The starting design was a 117-residue nanobody modelled against a largely helical face of molybdopterin-guanine dinucleotide biosynthesis protein A from Cyanophyceae. All structures and outcomes were computed, and none was measured in the laboratory. Residues were numbered sequentially along each chain, not by an antibody scheme.

Target sequence: MLKDIIQVIPKENYKLYLNFEDNCEGVVDISQLVEFSGIFAPLQDLNYFQTVKVNPEWGTIYWSNGADLDSDVLYSVVISSSLDQ

Starting nanobody: QVQLQESGGGLVQPGGSLRLSCAASGSLSNFLLMGWYRQAPGKQRELVAAIRSGGTTSYADSVKGRFTISRDNAKNTVYLQMNSLKPEDTAVYYCTAIDREEMKLYWGQGTQVTVSS

Here is the predicted structure of the unmutated complex.
Amino acid sequence: MLKDIIQVIPKENYKLYLNFEDNCEGVVDISQLVEFSGIFAPLQDLNYFQTVKVNPEWGTIYWSNGADLDSDVLYSVVISSSLDQ
Amino acid sequence: QVQLQESGGGLVQPGGSLRLSCAASGSLSNFLLMGWYRQAPGKQRELVAAIRSGGTTSYADSVKGRFTISRDNAKNTVYLQMNSLKPEDTAVYYCTAIDREEMKLYWGQGTQVTVSS
């Protein structure tokens, strides 16, 4: 598989800084990736959005209601964006 | 489940061309990103080219100017046109897609590209 997430830092609005185990890093705008519906609906509240954590066992990011995003999805988004530089 | 099927790989001489195709089947109706990774023996998988649902493309430096990713909107099919092939392009090429509804990355089984005299 690709690389695991080792650090997440909430930024302004719906942006997250992500650092991966290979030291790839980038900022993703979660509002451009997901619709705020279903299990993701609570993320629309920025106070709740900012509670995101890394799951070190799976290398994912997650919120307490069970919403999560896979590291390989986020890595693909970050690495494809870095190629545009 | 989404299934990705690659085709178009094979053996080609240096300087030659190949066109890879990847057809998505199943329930992929709203993709975020489709692309191609490659893995040469003893190396890690690397992103070669990607295309977003809006049509914006990205390329690894090693293939810029030689490879072109494109998409058939009607068929959920992505292509990789590979020109001016070099021995260094020898790898298994994997099609990928991210389904926006499930936010899962799907992988094809891979197709071998061999560039050799």

The binder's framework residues Tyr37, Leu47 and Trp107 lay against the target's N-terminus and C-terminal helix. CDR1 touched target Leu33 and Ser76, while CDR2 made polar contacts with target Ser80 and Asp84. In CDR3, Ile98 rested on target Val73, Met103 met a hydrophobic patch, and Lys104 paired with target Asp70.

The first variant was L32S/S58R. Binder Leu32 had rested on target Leu33, and Ser58 had hydrogen-bonded to target Asp84 and the Ser80 backbone. The variant came out far behind the starting design in the prediction. It had no reliable placement on the target, so neither substitution could be singled out.

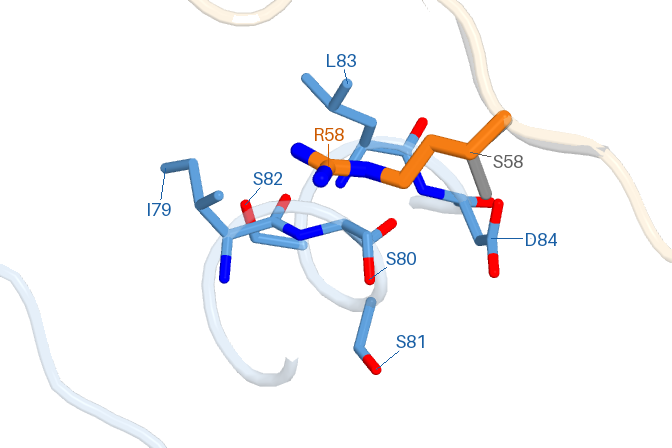
S58R overlaid on the earlier pose near target Ser80, Leu83 and Asp84, with the old side chain gray, the new one orange and target residues blue. Only one of the repeated predictions is pictured each time, with dashes for its possible hydrogen bonds; a bond that most other predictions lack is treated as absent in the text.

L33H replaced the CDR1 leucine that lay against target Ser76. It was predicted to be very harmful, and no dependable complex emerged. A flat, polar imidazole may have been a poor substitute for an aliphatic side chain against the helix.

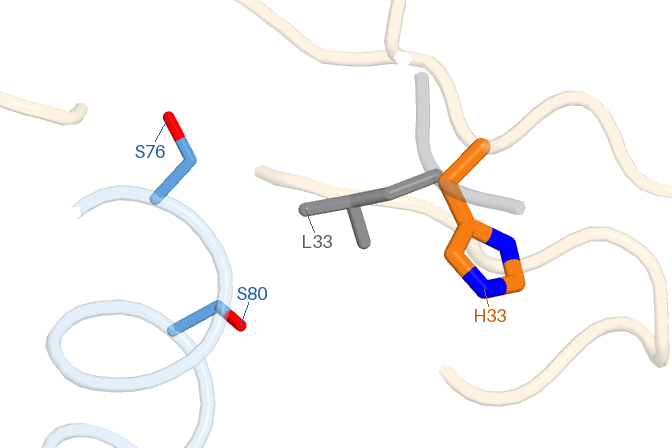
L33H overlaid on the earlier pose, with target Ser76 and Ser80.

L33Y/S58D changed the same leucine, along with the serine bonded to target Ser80 and Asp84. This variant ranked far worse, and its docking was uncertain. Aspartate could have repelled target Asp84, or the tyrosine ring could have fitted the helix badly.

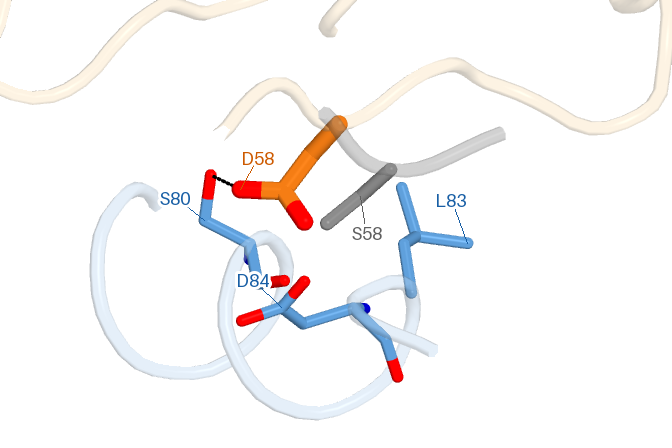
S58D with target Ser80, Leu83 and Asp84.

In R52Y/L105V, the binder gave up an arginine that hydrogen-bonded to target Ser80 and formed a salt bridge with Asp84, as well as a leucine touching target Asp72. The pair came out far behind in the prediction. Without a trustworthy structure, the effect of the new CDR2 ring could not be separated from that of the shorter CDR3 side chain.

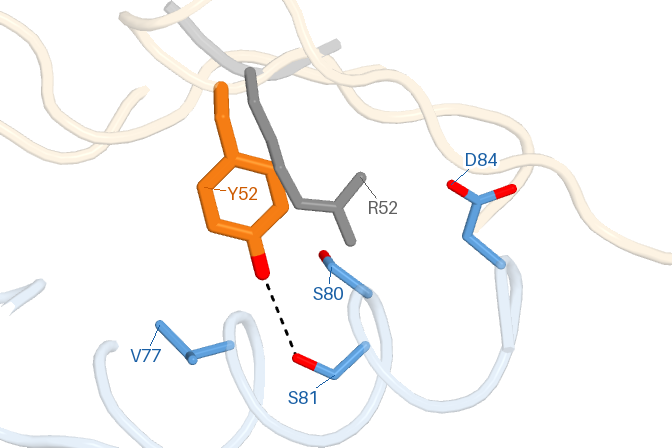
R52Y with target Val77, Ser80, Ser81 and Asp84.

M103L altered the CDR3 methionine nestled against target Leu33, Val34 and Leu69. It was predicted to be harmless but no improvement, and was not kept. The leucine still touched target Leu33 and Val34 and reached Phe40 in place of Leu69, suggesting that this patch accepted either nonpolar shape.

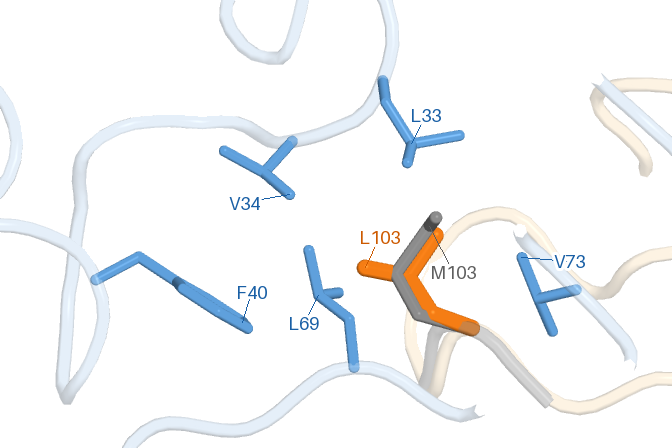
M103L with target Leu33, Val34, Phe40 and Leu69.

L32R/R100S removed the binder leucine resting on target Leu33 and the arginine hydrogen-bonded to the backbone of target Gln32. It ranked far worse and could not be placed with confidence. A charge beside a nonpolar surface, the loss of arginine's reach, or both might have been responsible.

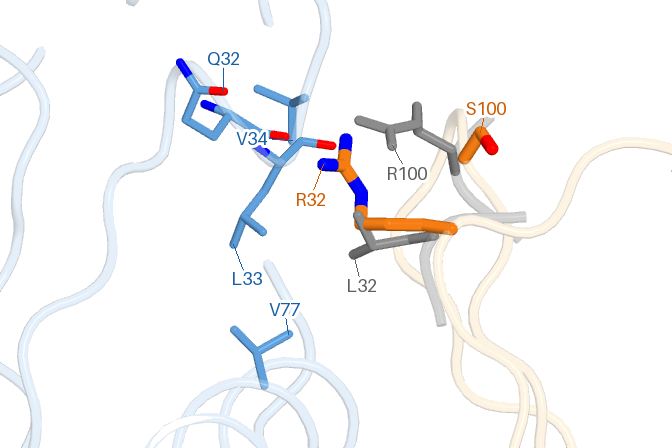
L32R/R100S overlaid on the earlier pose, with target Gln32, Leu33, Val34 and Val77.

S58M changed only the serine that bonded to target Ser80 and Asp84. The substitution was predicted to be very harmful, leaving the binding mode unresolved. Methionine lacks a hydroxyl, and this CDR2 probably depended on polar contact at that spot.

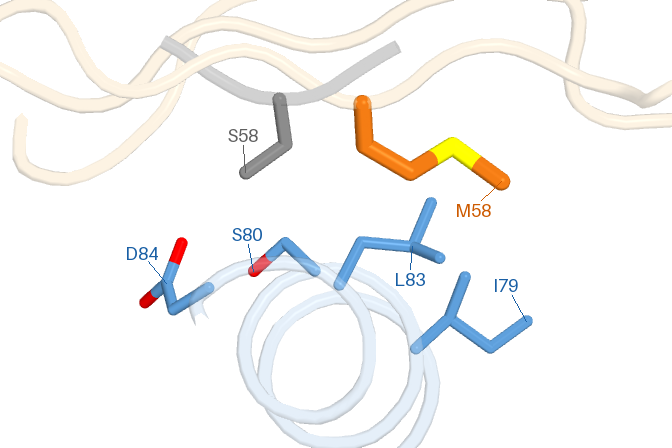
S58M with target Ile79, Ser80, Leu83 and Asp84.

S58I put a branched side chain in place of that same hydrogen-bonding serine. It too ranked far worse, with no credible pose. Together with methionine, it suggested that a purely nonpolar residue could not stand in for the serine in the starting design.

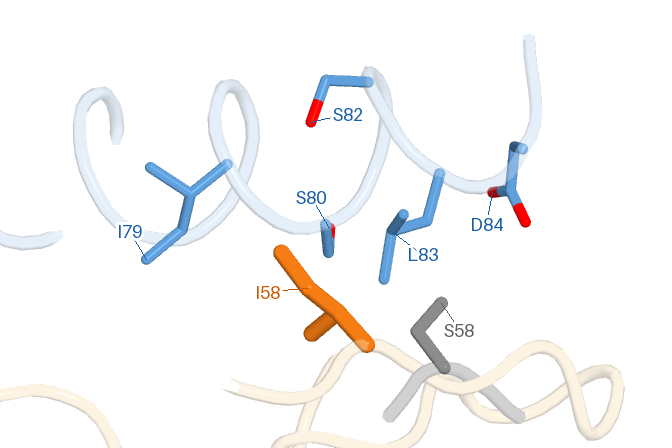
S58I with target Ile79, Ser80, Leu83 and Asp84.

R52H/S58T changed both CDR2 residues that engaged target Ser80 and Asp84. The variant came out behind in the prediction. His52 and Thr58 each bonded to the target's Ser80 backbone, and Thr58 leaned on Ser80 and Leu83, but neither engaged Asp84. Binder Leu47 also lost touch with target Ser80 and Leu83. The new contacts apparently did not repay these losses.

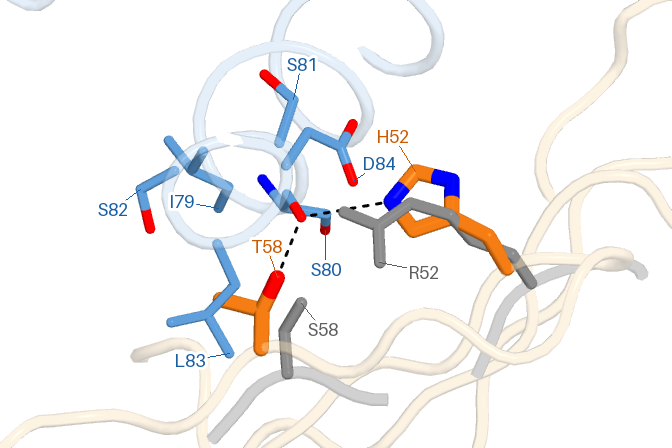
R52H/S58T with target Ser80, Ser81, Leu83 and Asp84.

R52W exchanged the arginine, with its bonds to target Ser80 and Asp84, for tryptophan. It ranked better and became the running best. The indole lay against target Val77, binder Leu33 shifted from target Ser76 to Ser80, and binder Tyr37 reached target Ile79. Binder Ser58 released Asp84, which instead formed a salt bridge with binder Lys64. The broad ring probably covered the helix well, while the acid found another partner.

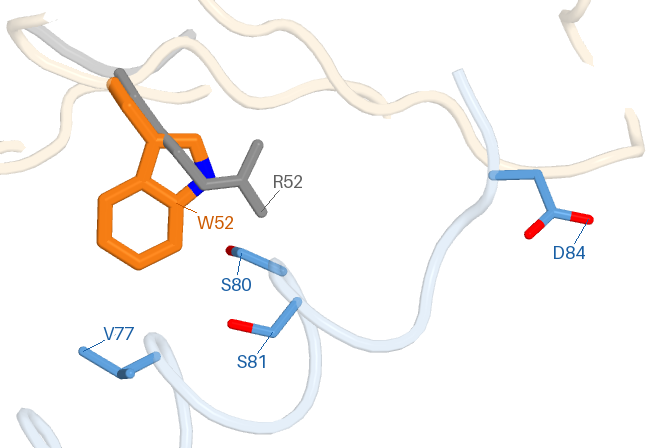
R52W with target Val77, Ser80, Ser81 and Asp84.

On this Trp52 background, A50L/T57L enlarged an alanine that only grazed target Ser80 and replaced a threonine with no lasting target contact. It came out far behind the running best in the prediction. Leu50 pressed on Ser80, Leu57 brushed target Asp84, and binder Leu33 lost its contact with Ser80. Extra bulk at position 50 may have disturbed the neighboring packing, although it was not tested alone.

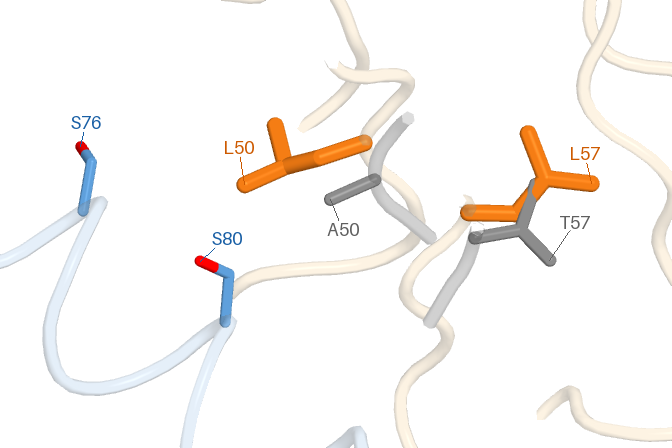
A50L/T57L with target Ser76 and Ser80.

A50N/K104D changed the same alanine beside target Ser80, together with the lysine salt-bridged to target Asp70. The combination was predicted to be very harmful. Asn50 hydrogen-bonded to Ser80, but binder Leu47 lost contact with that serine, and Asp104 sat close to the like-charged Asp70. Turning attraction into repulsion was the likeliest cause, though crowding at position 50 could have contributed.

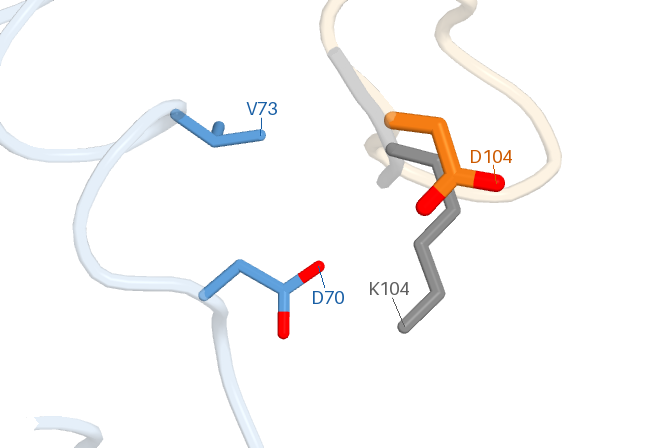
K104D with target Asp70 and Val73.

In L33M/S58K, the outgoing binder leucine had rested on target Ser80, while the serine had bonded to the Ser80 backbone and touched target Leu83. The variant ranked about level with the running best and was not adopted. Met33 only skimmed target Ser76 and Ser80, whereas Lys58 lay along Leu83 and bonded to its backbone. A CDR2 gain may have offset looser CDR1 packing.

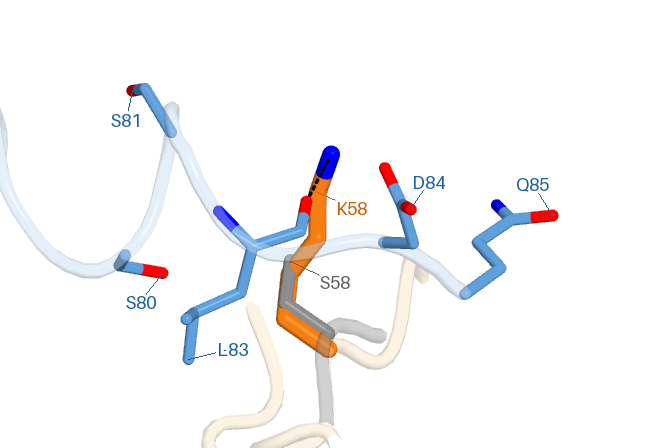
S58K with target Ser80, Ser81, Leu83, Asp84 and Gln85.

T57N replaced a CDR2 threonine that had no persistent partner on the target. It was predicted to be harmless, with no gain, and the threonine stayed. The asparagine made only glancing contact with target Asp84 and Gln85, as might be expected at the rim of the interface.

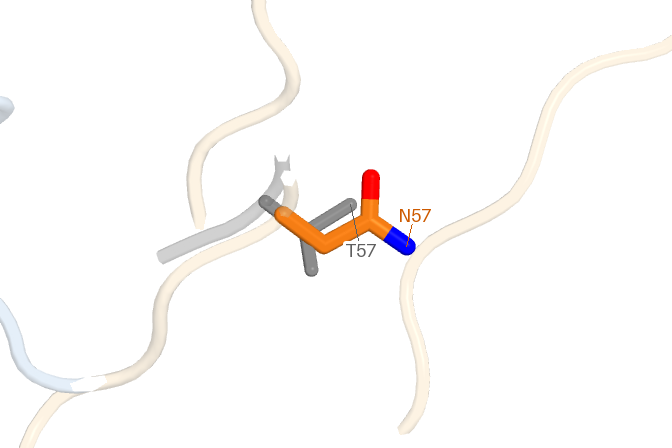
T57N, with no target residue near enough to be drawn.

I98L moved the branch point of the CDR3 side chain resting on target Val73. The ranking was essentially unchanged, and the substitution was not retained. Leucine kept the Val73 contact, so either isomer seemed adequate. New contacts nearby, including those of binder Leu33 and Leu105 with target Ser76, brought no evident benefit.

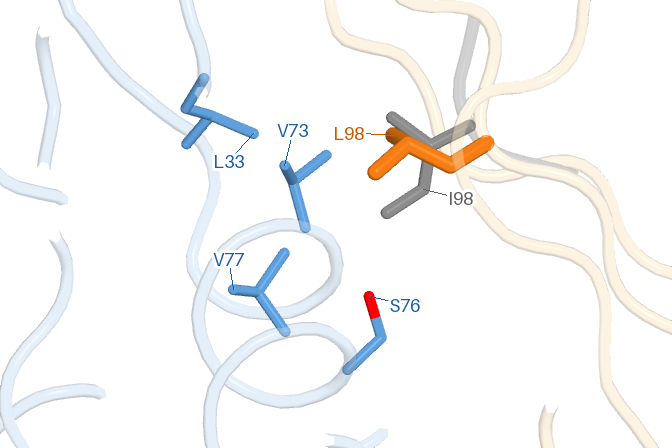
I98L with target Leu33, Val73, Ser76 and Val77.

S58R/M103Q replaced the serine touching target Ser80 and Leu83 and the methionine set against target Leu33, Val34 and Leu69. It ranked far worse, and no reliable arrangement was found. Glutamine's polar amide was probably ill suited to a patch that had accepted leucine, but arginine at position 58 could also have been at fault.

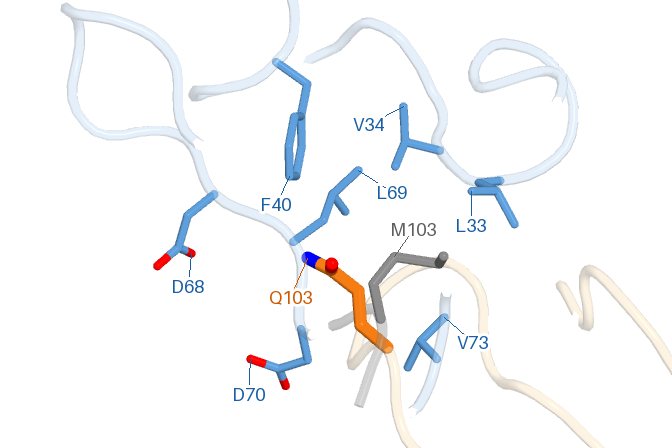
M103Q with target Leu33, Val34, Phe40 and Leu69.

L32W/T56I changed a binder leucine that by now only brushed target Gln32 and Leu33, plus a threonine without regular target contact. The pair came out far behind in the prediction. Trp32 covered target Gln32, Leu33 and Val77, binder Leu33 also reached Val77, and Ile56 grazed target Gln85. These added contacts did not explain the decline.

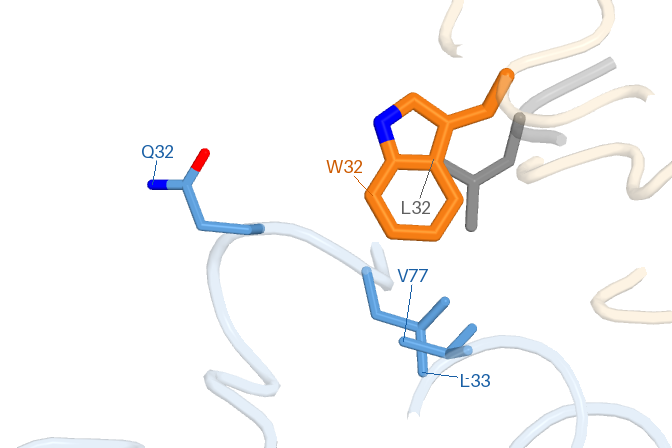
L32W with target Gln32, Leu33 and Val77.

L32Y/Y59R changed that lightly engaged leucine and a CDR2 tyrosine that just reached target Leu83 and Asp84. It came out ahead in the prediction and became the running best. Tyr32 covered target Gln32, Leu33 and Val77, and Arg59 hydrogen-bonded to the backbone of target Asp84 and Gln85. Binder Leu33 gained target Val77 as Trp52 moved from it to Ser81. Because tryptophan at position 32 had touched the same residues in a much poorer variant, the gain may have reflected tyrosine's smaller ring, the new backbone bonds, or both.

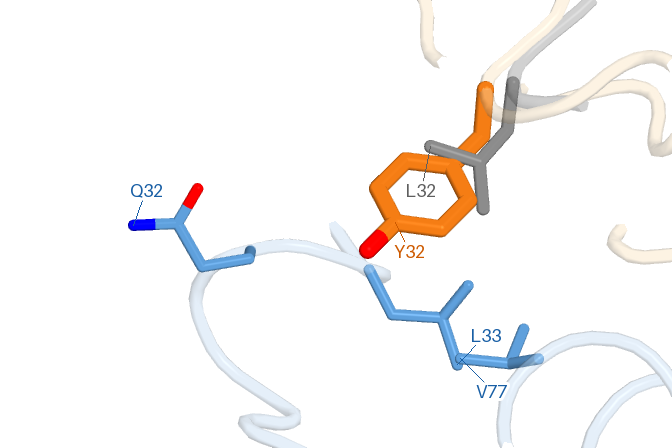
L32Y with target Gln32, Leu33 and Val77.

S58K/E102D was made on the design carrying L32Y/R52W/Y59R. Ser58 had bonded to the target's Ser80 backbone and touched Leu83, whereas Glu102 had no stable target contact. The variant ranked better and became the running best. Lys58 stretched along target Leu83 and Asp84 and bonded to the Ser81 backbone, while Asp102 remained unengaged. Binder Arg100 added a bond to the backbone of target Leu33, although Arg59 lost a bond to the Asp84 backbone and Lys64 lost its salt bridge. Lysine's long stem and amino tip plausibly suited the helix end, but an indirect effect of Asp102 could not be excluded.

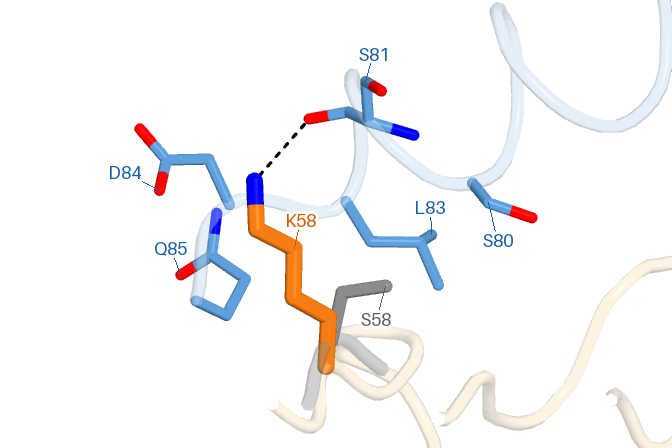
S58K with target Ser80, Ser81, Leu83, Asp84 and Gln85.

The best design overall carried L32Y/R52W/S58K/Y59R/E102D. It ranked far better than the start, and its interface was predicted with confidence.

Final nanobody: QVQLQESGGGLVQPGGSLRLSCAASGSLSNFYLMGWYRQAPGKQRELVAAIWSGGTTKRADSVKGRFTISRDNAKNTVYLQMNSLKPEDTAVYYCTAIDREDMKLYWGQGTQVTVSS

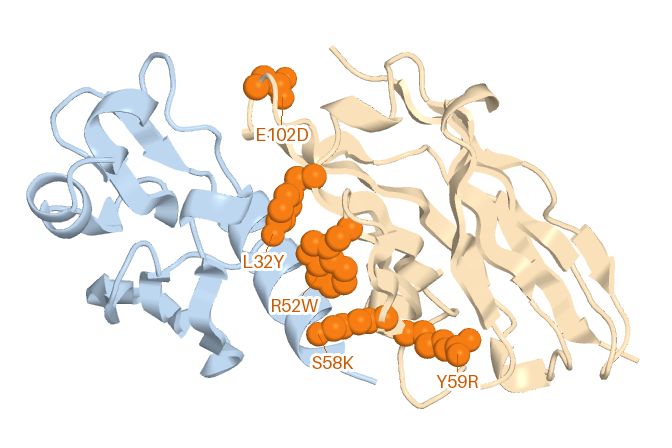
The whole final complex, with the target pale blue, the binder pale orange and the side chains that differ from the start as orange spheres.

The predictions favored a binder that covered the target's C-terminal helix and the adjacent hydrophobic patch. Tryptophan at binder position 52, the only improvement isolated by a single substitution, finally lay over target Ser80 and Ser81. Tyr32 and an aliphatic residue at position 33 covered target Val77. Methionine or leucine at 103 suited the patch around target Leu33 and Val34, and isoleucine or leucine at 98 suited target Val73. Framework Tyr37, Leu47 and Trp107, never varied, lay against target Met1, Ile79, Ser80 and Leu83.

Around this core, the predictions favored Lys104 opposite target Asp70, Arg100 reaching the backbone of target Gln32 and Leu33, and, alongside Trp52, lysine at 58 and arginine at 59 near the helix end, though this evidence came from paired substitutions. They argued most directly against histidine at 33 and, in the starting design, nonpolar residues at 58. Less certainly, they disfavored enlarging Ala50, placing a polar residue at 103, and setting an acidic side chain against target Asp70 or Asp84.